User: The target is a DUF5331 domain-containing protein from Cyanophyceae: MSFFEQIKPSIKSKWLDYYENNHEWLKLLMEGGEFVETPDGGRRPQGSVVIGAVSSMEPRLAEILYHFFLVHANYDTVVDVIGLNFDPTKTLTNLQSSGAAAKPVVAPPPKVPAPAPAE

The starting binder is a nanobody, numbered sequentially: QVQLVESGGGMVQPGGSLRLSCAASGFTISNLSMSWVRRAPGKGPEWVSTITAFGGIIYYADSVKGRFTISRDNAKNTLYLQMNSLKPEDTALYYCARLSISGLMYVITHWGQGTQVTVSS

In silico complex, binder last:
């Protein structure tokens, strides 16, 4: 499996997680005109926002960004190459309405706490 | 420094009601999909309910549908679980959980300490 193929699913998930966490101000930003139209008929934040967010959360992407920008002098071209040229609101809405959140994957269980006193 | 603190548990008779609260800090609760999960004595975790970030889509486990109501108060950064018509099988340690997206799935990555609900009979 190529290095890029290994990190691509992580990049998409991290972008969606970031977008969900920050959607209120990103929505305001886009309503103010700071958006890019996407091929799925939607919109997304400008490429510098996308790249800045995902590179901070996926260091393996940051390692290859130098090479992407050597070939592509445009943030939005790089966003497309890394598979993020889609409307994240549409994607999250579909994920949430598909029932994916109905049985989330459980992380390792928490420590067994001491019984809490009544409030 | 994400923190989730559950409260409102206690002992109640069958048919009774309790309202659980989950105070969140280090993040804004309205931006995220949130869940309640419970653990009965000697059993693994059982998912109870989810409220999603977008559209406020609400899901319940079949065992609690019609009896439990999940909600949140964005001004107080607090998640709630209203539990009515409580049964002995609802006895468990109830956890508030923050959801993240990993592998294009929702994953529970942050849990509170839990609040004990005991339905005596």

Advisor: All structures and outcomes here are predictions from modeled complexes, not measurements.

User: The first step is Ser30Asp+Leu32Glu+Leu104Gly. Binder Ser30 hydrogen-bonds to target Glu24, Leu32 touches target Asn21, and Leu104 meets target Lys12 and Ser13. What happens?

Advisor: The combination is expected to reduce affinity, so the start remains the working design. No reliable pose emerges. New acids near target Glu24 may be repelled, and glycine may loosen CDR3.

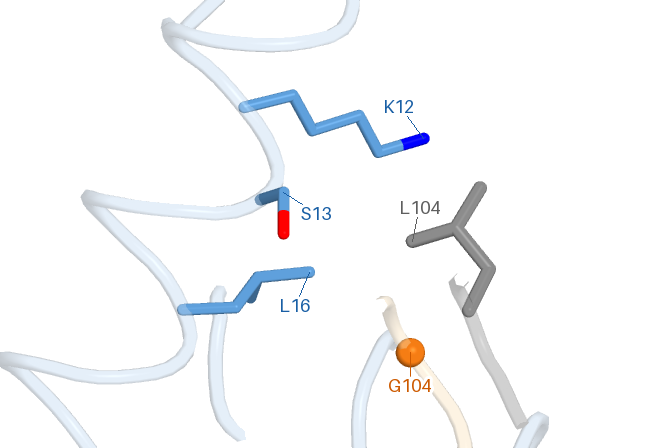
Leu104Gly near target Lys12, Ser13 and Leu16, with the old side chain gray, the new residue orange and the target's residues blue. Here and below, any dashes link polar atoms that lie close in one sampled model; a bond that most other predictions lack is treated as absent in the text.

User: What about Phe54Arg+Leu99Tyr+Tyr106Asn? Phe54 lies against target Tyr19, His23 and Leu92, Leu99 touches target Pro104, and Tyr106 hydrogen-bonds to target Glu20 and Gln96.

Advisor: This is predicted to be severely damaging, and the binder's placement becomes uncertain. Losing both interface rings is a plausible cause, though no mutation is isolated.

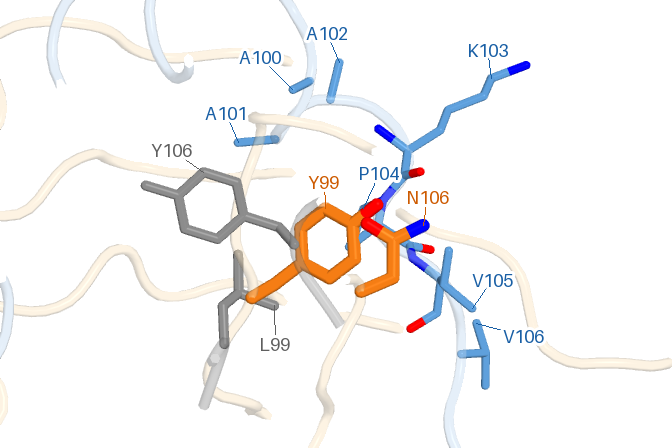
Tyr106Asn+Leu99Tyr laid onto the earlier pose, beside target Ala100 through Val106.

User: In CDR2, Tyr59 bonds to the backbone of target Gln96 and touches target Gly99 and Ala102. How does Tyr59Arg fare?

Advisor: It is predicted to be tolerated, with no clear gain, and is not kept. Arginine preserves the Gln96 bond and Ala102 contact, so it can apparently stand in for the ring.

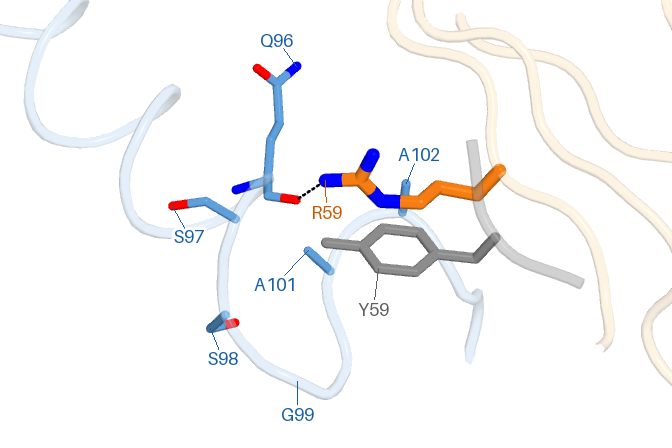
Tyr59Arg beside target Gln96, Gly99 and Ala102.

User: Binder Gly55 has no steady target contact. What does Gly55Thr do?

Advisor: It is expected to enhance affinity and joins the working design. Threonine rests against target Thr93 and Gln96, bonding to the latter through both side chain and backbone. Filling this unused space probably outweighs the loss of binder Phe54's backbone bond to the same glutamine.

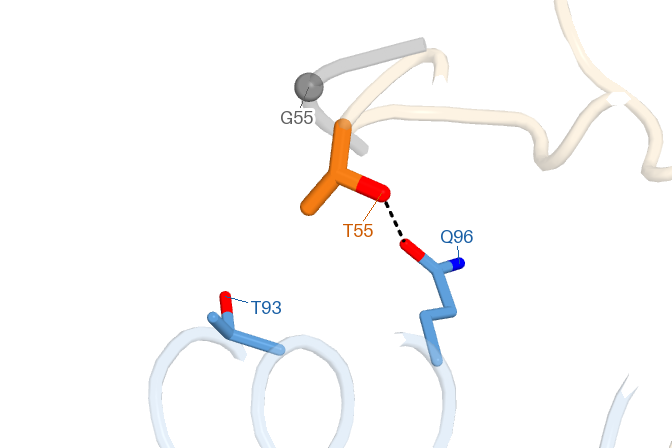
Gly55Thr beside target Thr93 and Gln96.

User: Nearby, binder Ile57 lies against target Gln96 and Ser97. And Ile57His?

Advisor: The predicted effect is negative. Histidine gains a hydrogen bond to Ser97 but leaves Gln96, while binder Thr50 loses target Ala101. The polar bond seems a poor trade for aliphatic packing.

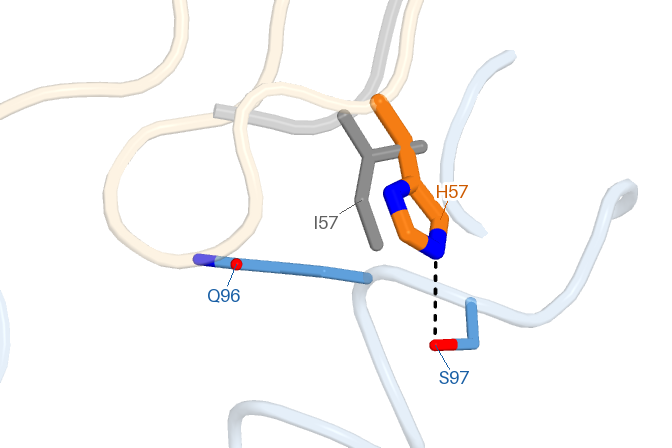
Ile57His beside target Gln96 and Ser97.

User: Next is Ala53Gly+Ile101Leu+Ile108Phe. Ala53 touches target Glu20; Ile101 covers target Ser13, Leu16, Asp17 and Leu95; Ile108 pairs backbones with target Val105.

Advisor: This is a poorer predicted binder. Gly53 loses Glu20, Leu101 retains only Leu16 and Leu95, and Phe108 touches target Pro104 and Val106 without the backbone pairing. Shape may matter as much as hydrophobicity here, but the effects cannot be separated.

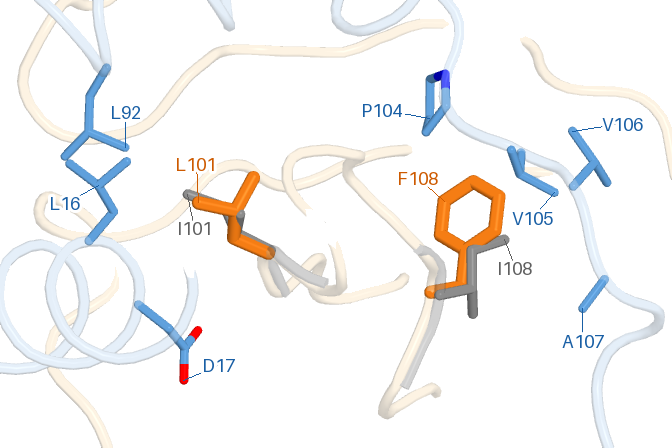
Ile101Leu+Ile108Phe with target Leu16, Asp17, Pro104 and Val106.

User: What of Ser30Phe+Met105Leu+Tyr106Arg? Ser30 now only grazes target His23 and Glu24, Met105 touches target Val105, and Tyr106 bridges target Glu20 and Gln96.

Advisor: It is computed to be highly unfavorable. Without a dependable pose, contacts cannot show which mutation is responsible.

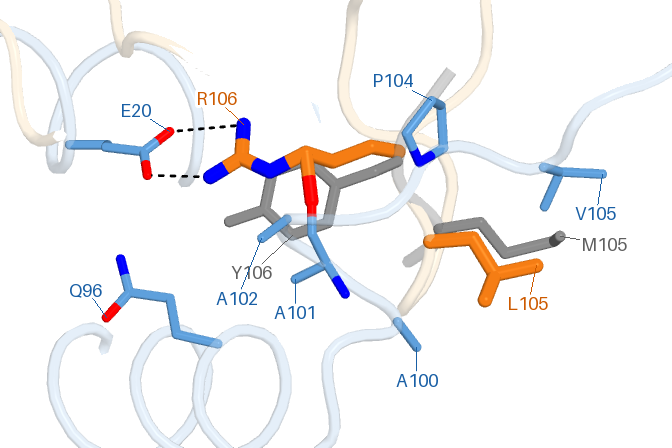
Tyr106Arg+Met105Leu with target Glu20, Gln96 and Val105.

User: And Tyr106Arg alone? Besides forming that bridge, the ring lies against target Leu95 and Ala101.

Advisor: It is expected to reduce affinity sharply. Arginine forms a salt bridge with target Glu20 and keeps the backbone pairing with target Val105, but loses the Gln96 bond and the ring's packing. Matching a charge apparently cannot replace that fit, which could also explain the previous step.

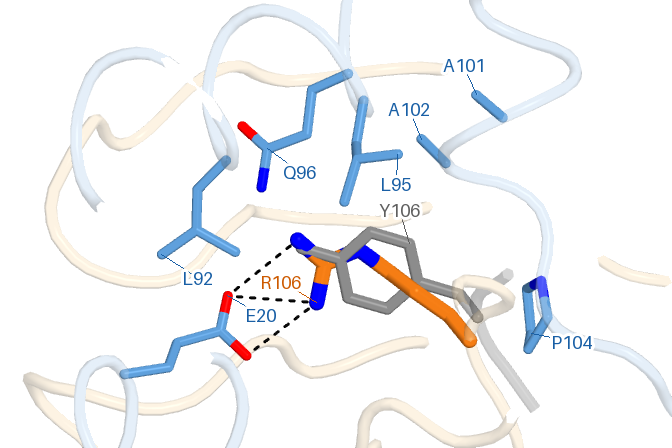
Tyr106Arg among target Glu20, Leu95, Gln96 and Ala101.

User: Consider Asn31Asp+Ser33Asp+Ser102Asp. Asn31 touches target Asn21, Ser33 brushes target Glu20 and Gln96, and Ser102 skims target Ser13.

Advisor: The predicted effect is strongly negative, with no trustworthy binding geometry. This target face carries Asp17, Glu20 and Glu24, so it probably repels the added carboxylates.

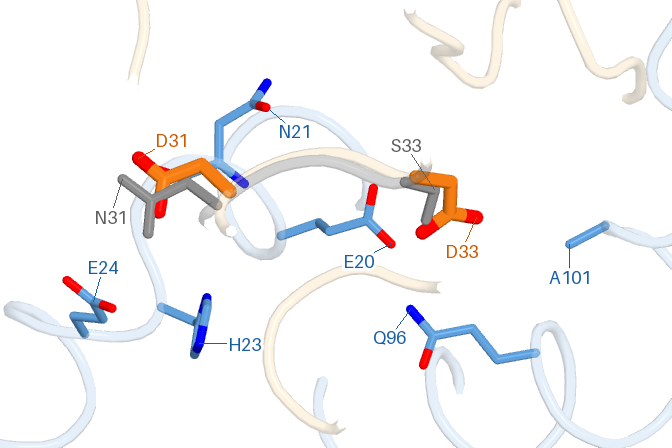
Asn31Asp+Ser33Asp laid onto the earlier pose, near target Glu20, Asn21 and Glu24.

User: How about Ile101Asn+Tyr106His? Ile101 sits against target Leu16, Tyr106 against target Glu20 and Gln96, and both reach target Leu95.

Advisor: The pair gives a far poorer predicted binder that cannot be placed with confidence. Both replacements likely offer too little nonpolar surface to the target's leucines.

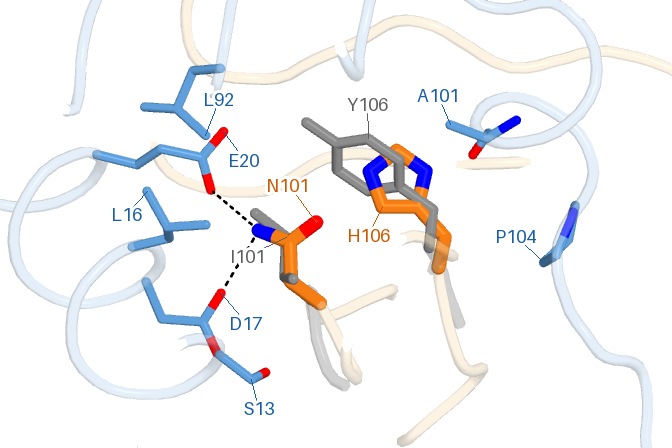
Tyr106His+Ile101Asn with target Leu16, Asp17 and Glu20.

User: What about Ser102Leu+Tyr106Phe? Ser102 hardly reaches target Ser13, while Tyr106's hydroxyl bonds to target Glu20 and Gln96.

Advisor: This is computed to be unfavorable. Leu102 stays peripheral. Phe106 still lies against target Leu95 and Ala101 but loses both hydroxyl bonds. That suggests the hydroxyl matters, although Ser102Leu may contribute.

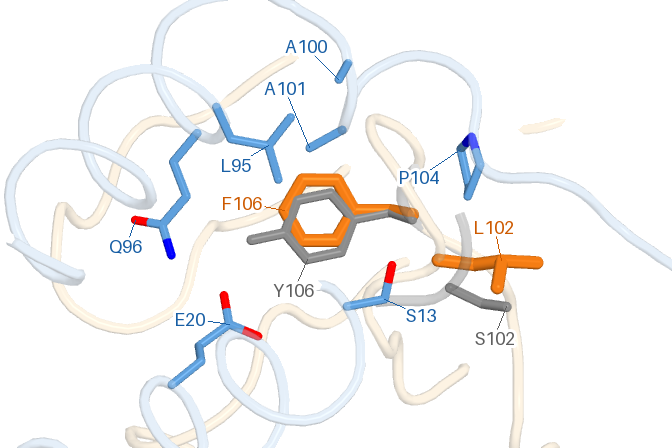
Tyr106Phe+Ser102Leu with target Ser13, Glu20, Leu95 and Gln96.

User: The next step is Leu32Ala+Ile57Leu+Leu99Asn. Leu32 touches target Asn21, Ile57 meets target Gln96 and Ser97, and Leu99 rests on target Pro104.

Advisor: It is predicted to be advantageous and becomes the working design. Leu57 and Asn99 keep the same partners, while Ala32 only grazes Asn21. Binder Phe54 and Leu104 gain packing against target Glu20 and Ser13 respectively, but binder Trp47 loses target Ala102. These mixed shifts do not clearly explain the gain.

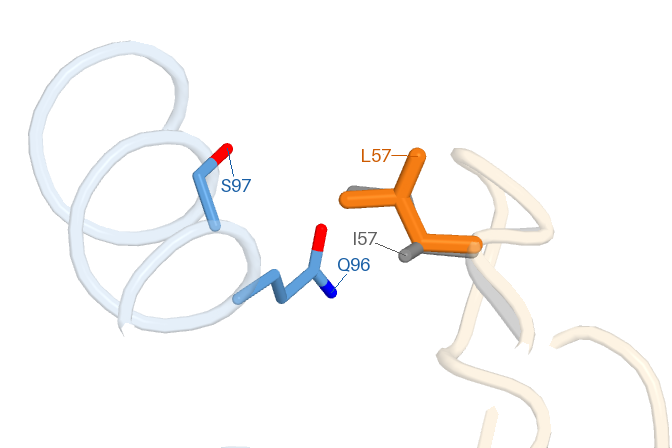
Ile57Leu beside target Gln96 and Ser97.

User: With binder Ala32 just brushing target Asn21, what does Ala32Gln do?

Advisor: It is expected to reduce affinity. Glutamine hydrogen-bonds to Asn21, but binder Ala53 and Leu57 lose contacts with target Gln96, even as binder Thr55 gains some. The new bond may not repay the cost of ordering a flexible polar side chain.

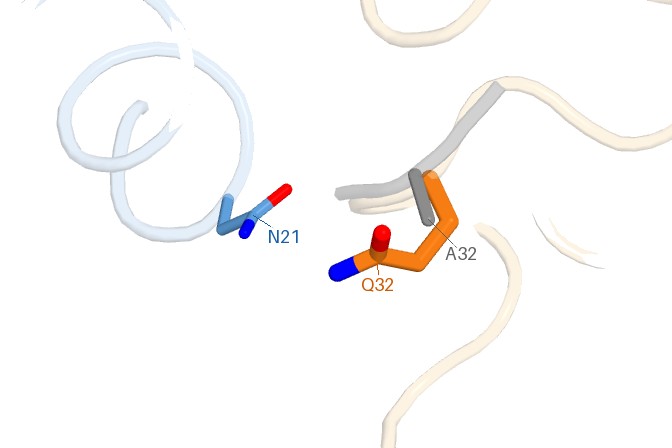
Ala32Gln beside target Asn21.

User: And Ala32Tyr+Asn99Leu? Ala32 has that same faint contact, and Asn99 touches target Pro104.

Advisor: This is computed to be favorable, and both mutations enter the working design. Tyr32 lies against target Asn21, the restored Leu99 keeps Pro104, and binder Ser33 gains hydrogen bonds to target Glu20. The ring may steady CDR1, and leucine may suit the nonpolar proline, but neither can take sole credit.

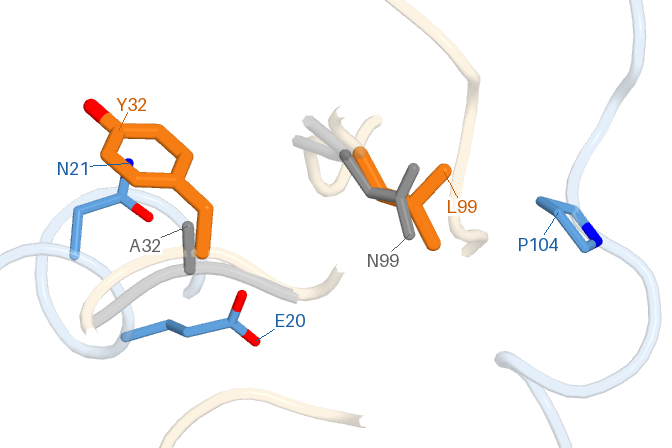
Ala32Tyr+Asn99Leu with target Glu20, Asn21 and Pro104.

User: What about Leu57Arg+Tyr59Ala+Ser102Ala? Leu57 touches target Gln96 and Ser97; Tyr59 bonds to Gln96 and covers target Gly99, Ala101 and Ala102; Ser102 skims target Ser13.

Advisor: The set is predicted to be damaging. Arg57 adds a bond to Ser97 and Ala102 of the binder stays peripheral, but Ala59 loses nearly all the tyrosine's contacts. Since arginine is tolerated at 59, that position may need reach.

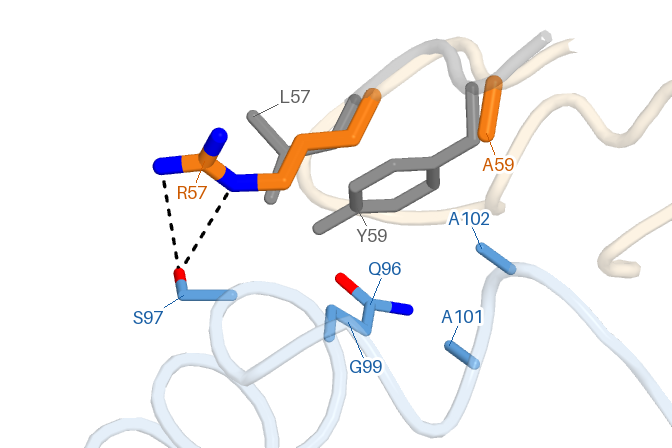
Tyr59Ala+Leu57Arg with target Gln96, Ser97, Gly99 and Ala102.

User: Next is Gly103Tyr+Tyr106Val. Gly103's backbone bonds to target Ser13, and Tyr106 spans target Glu20 and Gln96.

Advisor: The predicted effect is strongly negative, and the pose is unresolved. Valine cannot make tyrosine's bridge, and a bulky residue at 103 may distort CDR3.

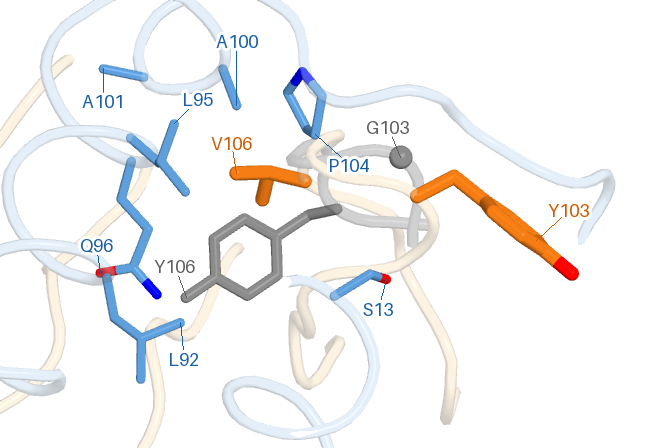
Tyr106Val+Gly103Tyr with target Ser13, Leu95 and Gln96.

User: Binder Asn31 touches target Asn21 and bonds to its backbone. How does Asn31Thr compare?

Advisor: The predicted effect is neutral, so the working design keeps asparagine. Threonine retains both interactions and adds a bond from its own backbone to Asn21. Either small polar residue seems adequate.

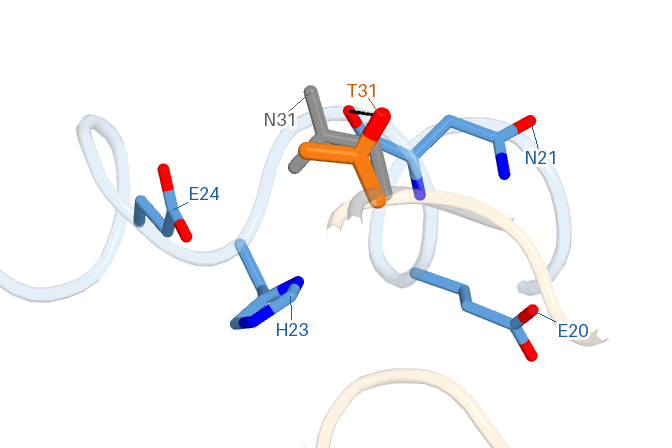
Asn31Thr near target Glu20, Asn21, His23 and Glu24.

User: What about Ile101Lys? The isoleucine contacts target Ser13, Leu16, Asp17 and Leu95.

Advisor: It is expected to reduce affinity greatly, and no convincing pose remains. Although Asp17 is close, lysine probably puts a charge against the leucines, where a compact nonpolar group fits.

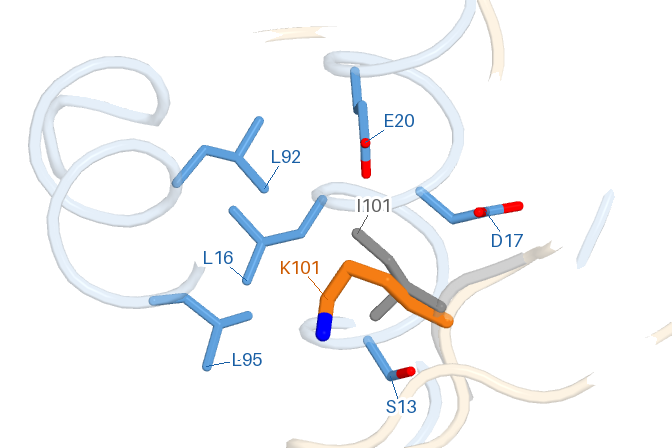
Ile101Lys among target Ser13, Leu16, Asp17 and Leu95.

User: And Tyr106His by itself? The tyrosine bonds to target Glu20 and Gln96 and nestles against target Leu95, Ala100 and Ala101.

Advisor: This is a far poorer predicted binder. Histidine bonds to the backbone of target Ala101, touches target Pro104 and stays paired with target Val105, but leaves Glu20, Leu95 and Gln96. It appears too short to link the target's helices.

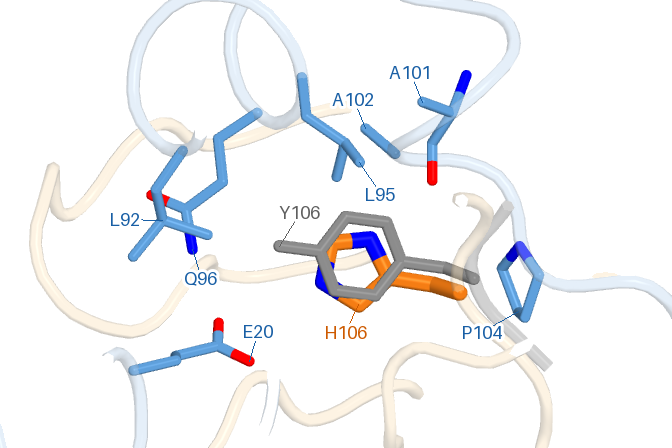
Tyr106His with target Glu20, Gln96, Ala101 and Pro104.

User: Which design comes out best overall?

Advisor: The design carrying Leu32Tyr+Gly55Thr+Ile57Leu, a far better predicted binder than the start, with a confidently modeled interface: QVQLVESGGGMVQPGGSLRLSCAASGFTISNYSMSWVRRAPGKGPEWVSTITAFTGLIYYADSVKGRFTISRDNAKNTLYLQMNSLKPEDTALYYCARLSISGLMYVITHWGQGTQVTVSS

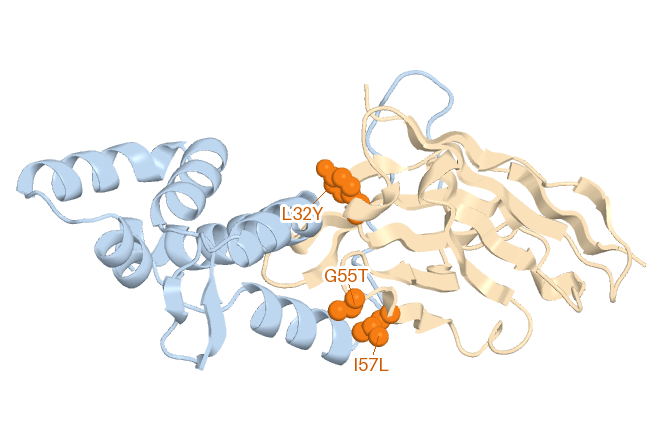
The final complex, with the target pale blue, the binder pale orange and side chains that differ from the start as orange spheres.

User: What does this target want from a binder?

Advisor: Above all, the predictions favor Tyr106 and Ile101 in CDR3. Tyrosine supplies a ring against target Leu95 and a hydroxyl bridging target Glu20 and Gln96, while isoleucine covers target Leu16 and Leu95. The backbones of binder Tyr106 and Ile108 also pair with target Val105.

In CDR2, they favor threonine at 55 to engage target Thr93 and Gln96, an aliphatic residue at 57, and a long hydrogen-bond donor at 59. Binder Phe54 covers target His23, Thr89 and Leu92, though its contribution is never isolated. A small neutral polar residue suits binder position 31, and Tyr32 and Leu99 are favored as a pair.

The predictions argue against replacing binder Tyr106, putting lysine at 101, or adding acids opposite the target's acidic helix. An extra hydrogen bond or salt bridge is not expected to help when it costs existing packing.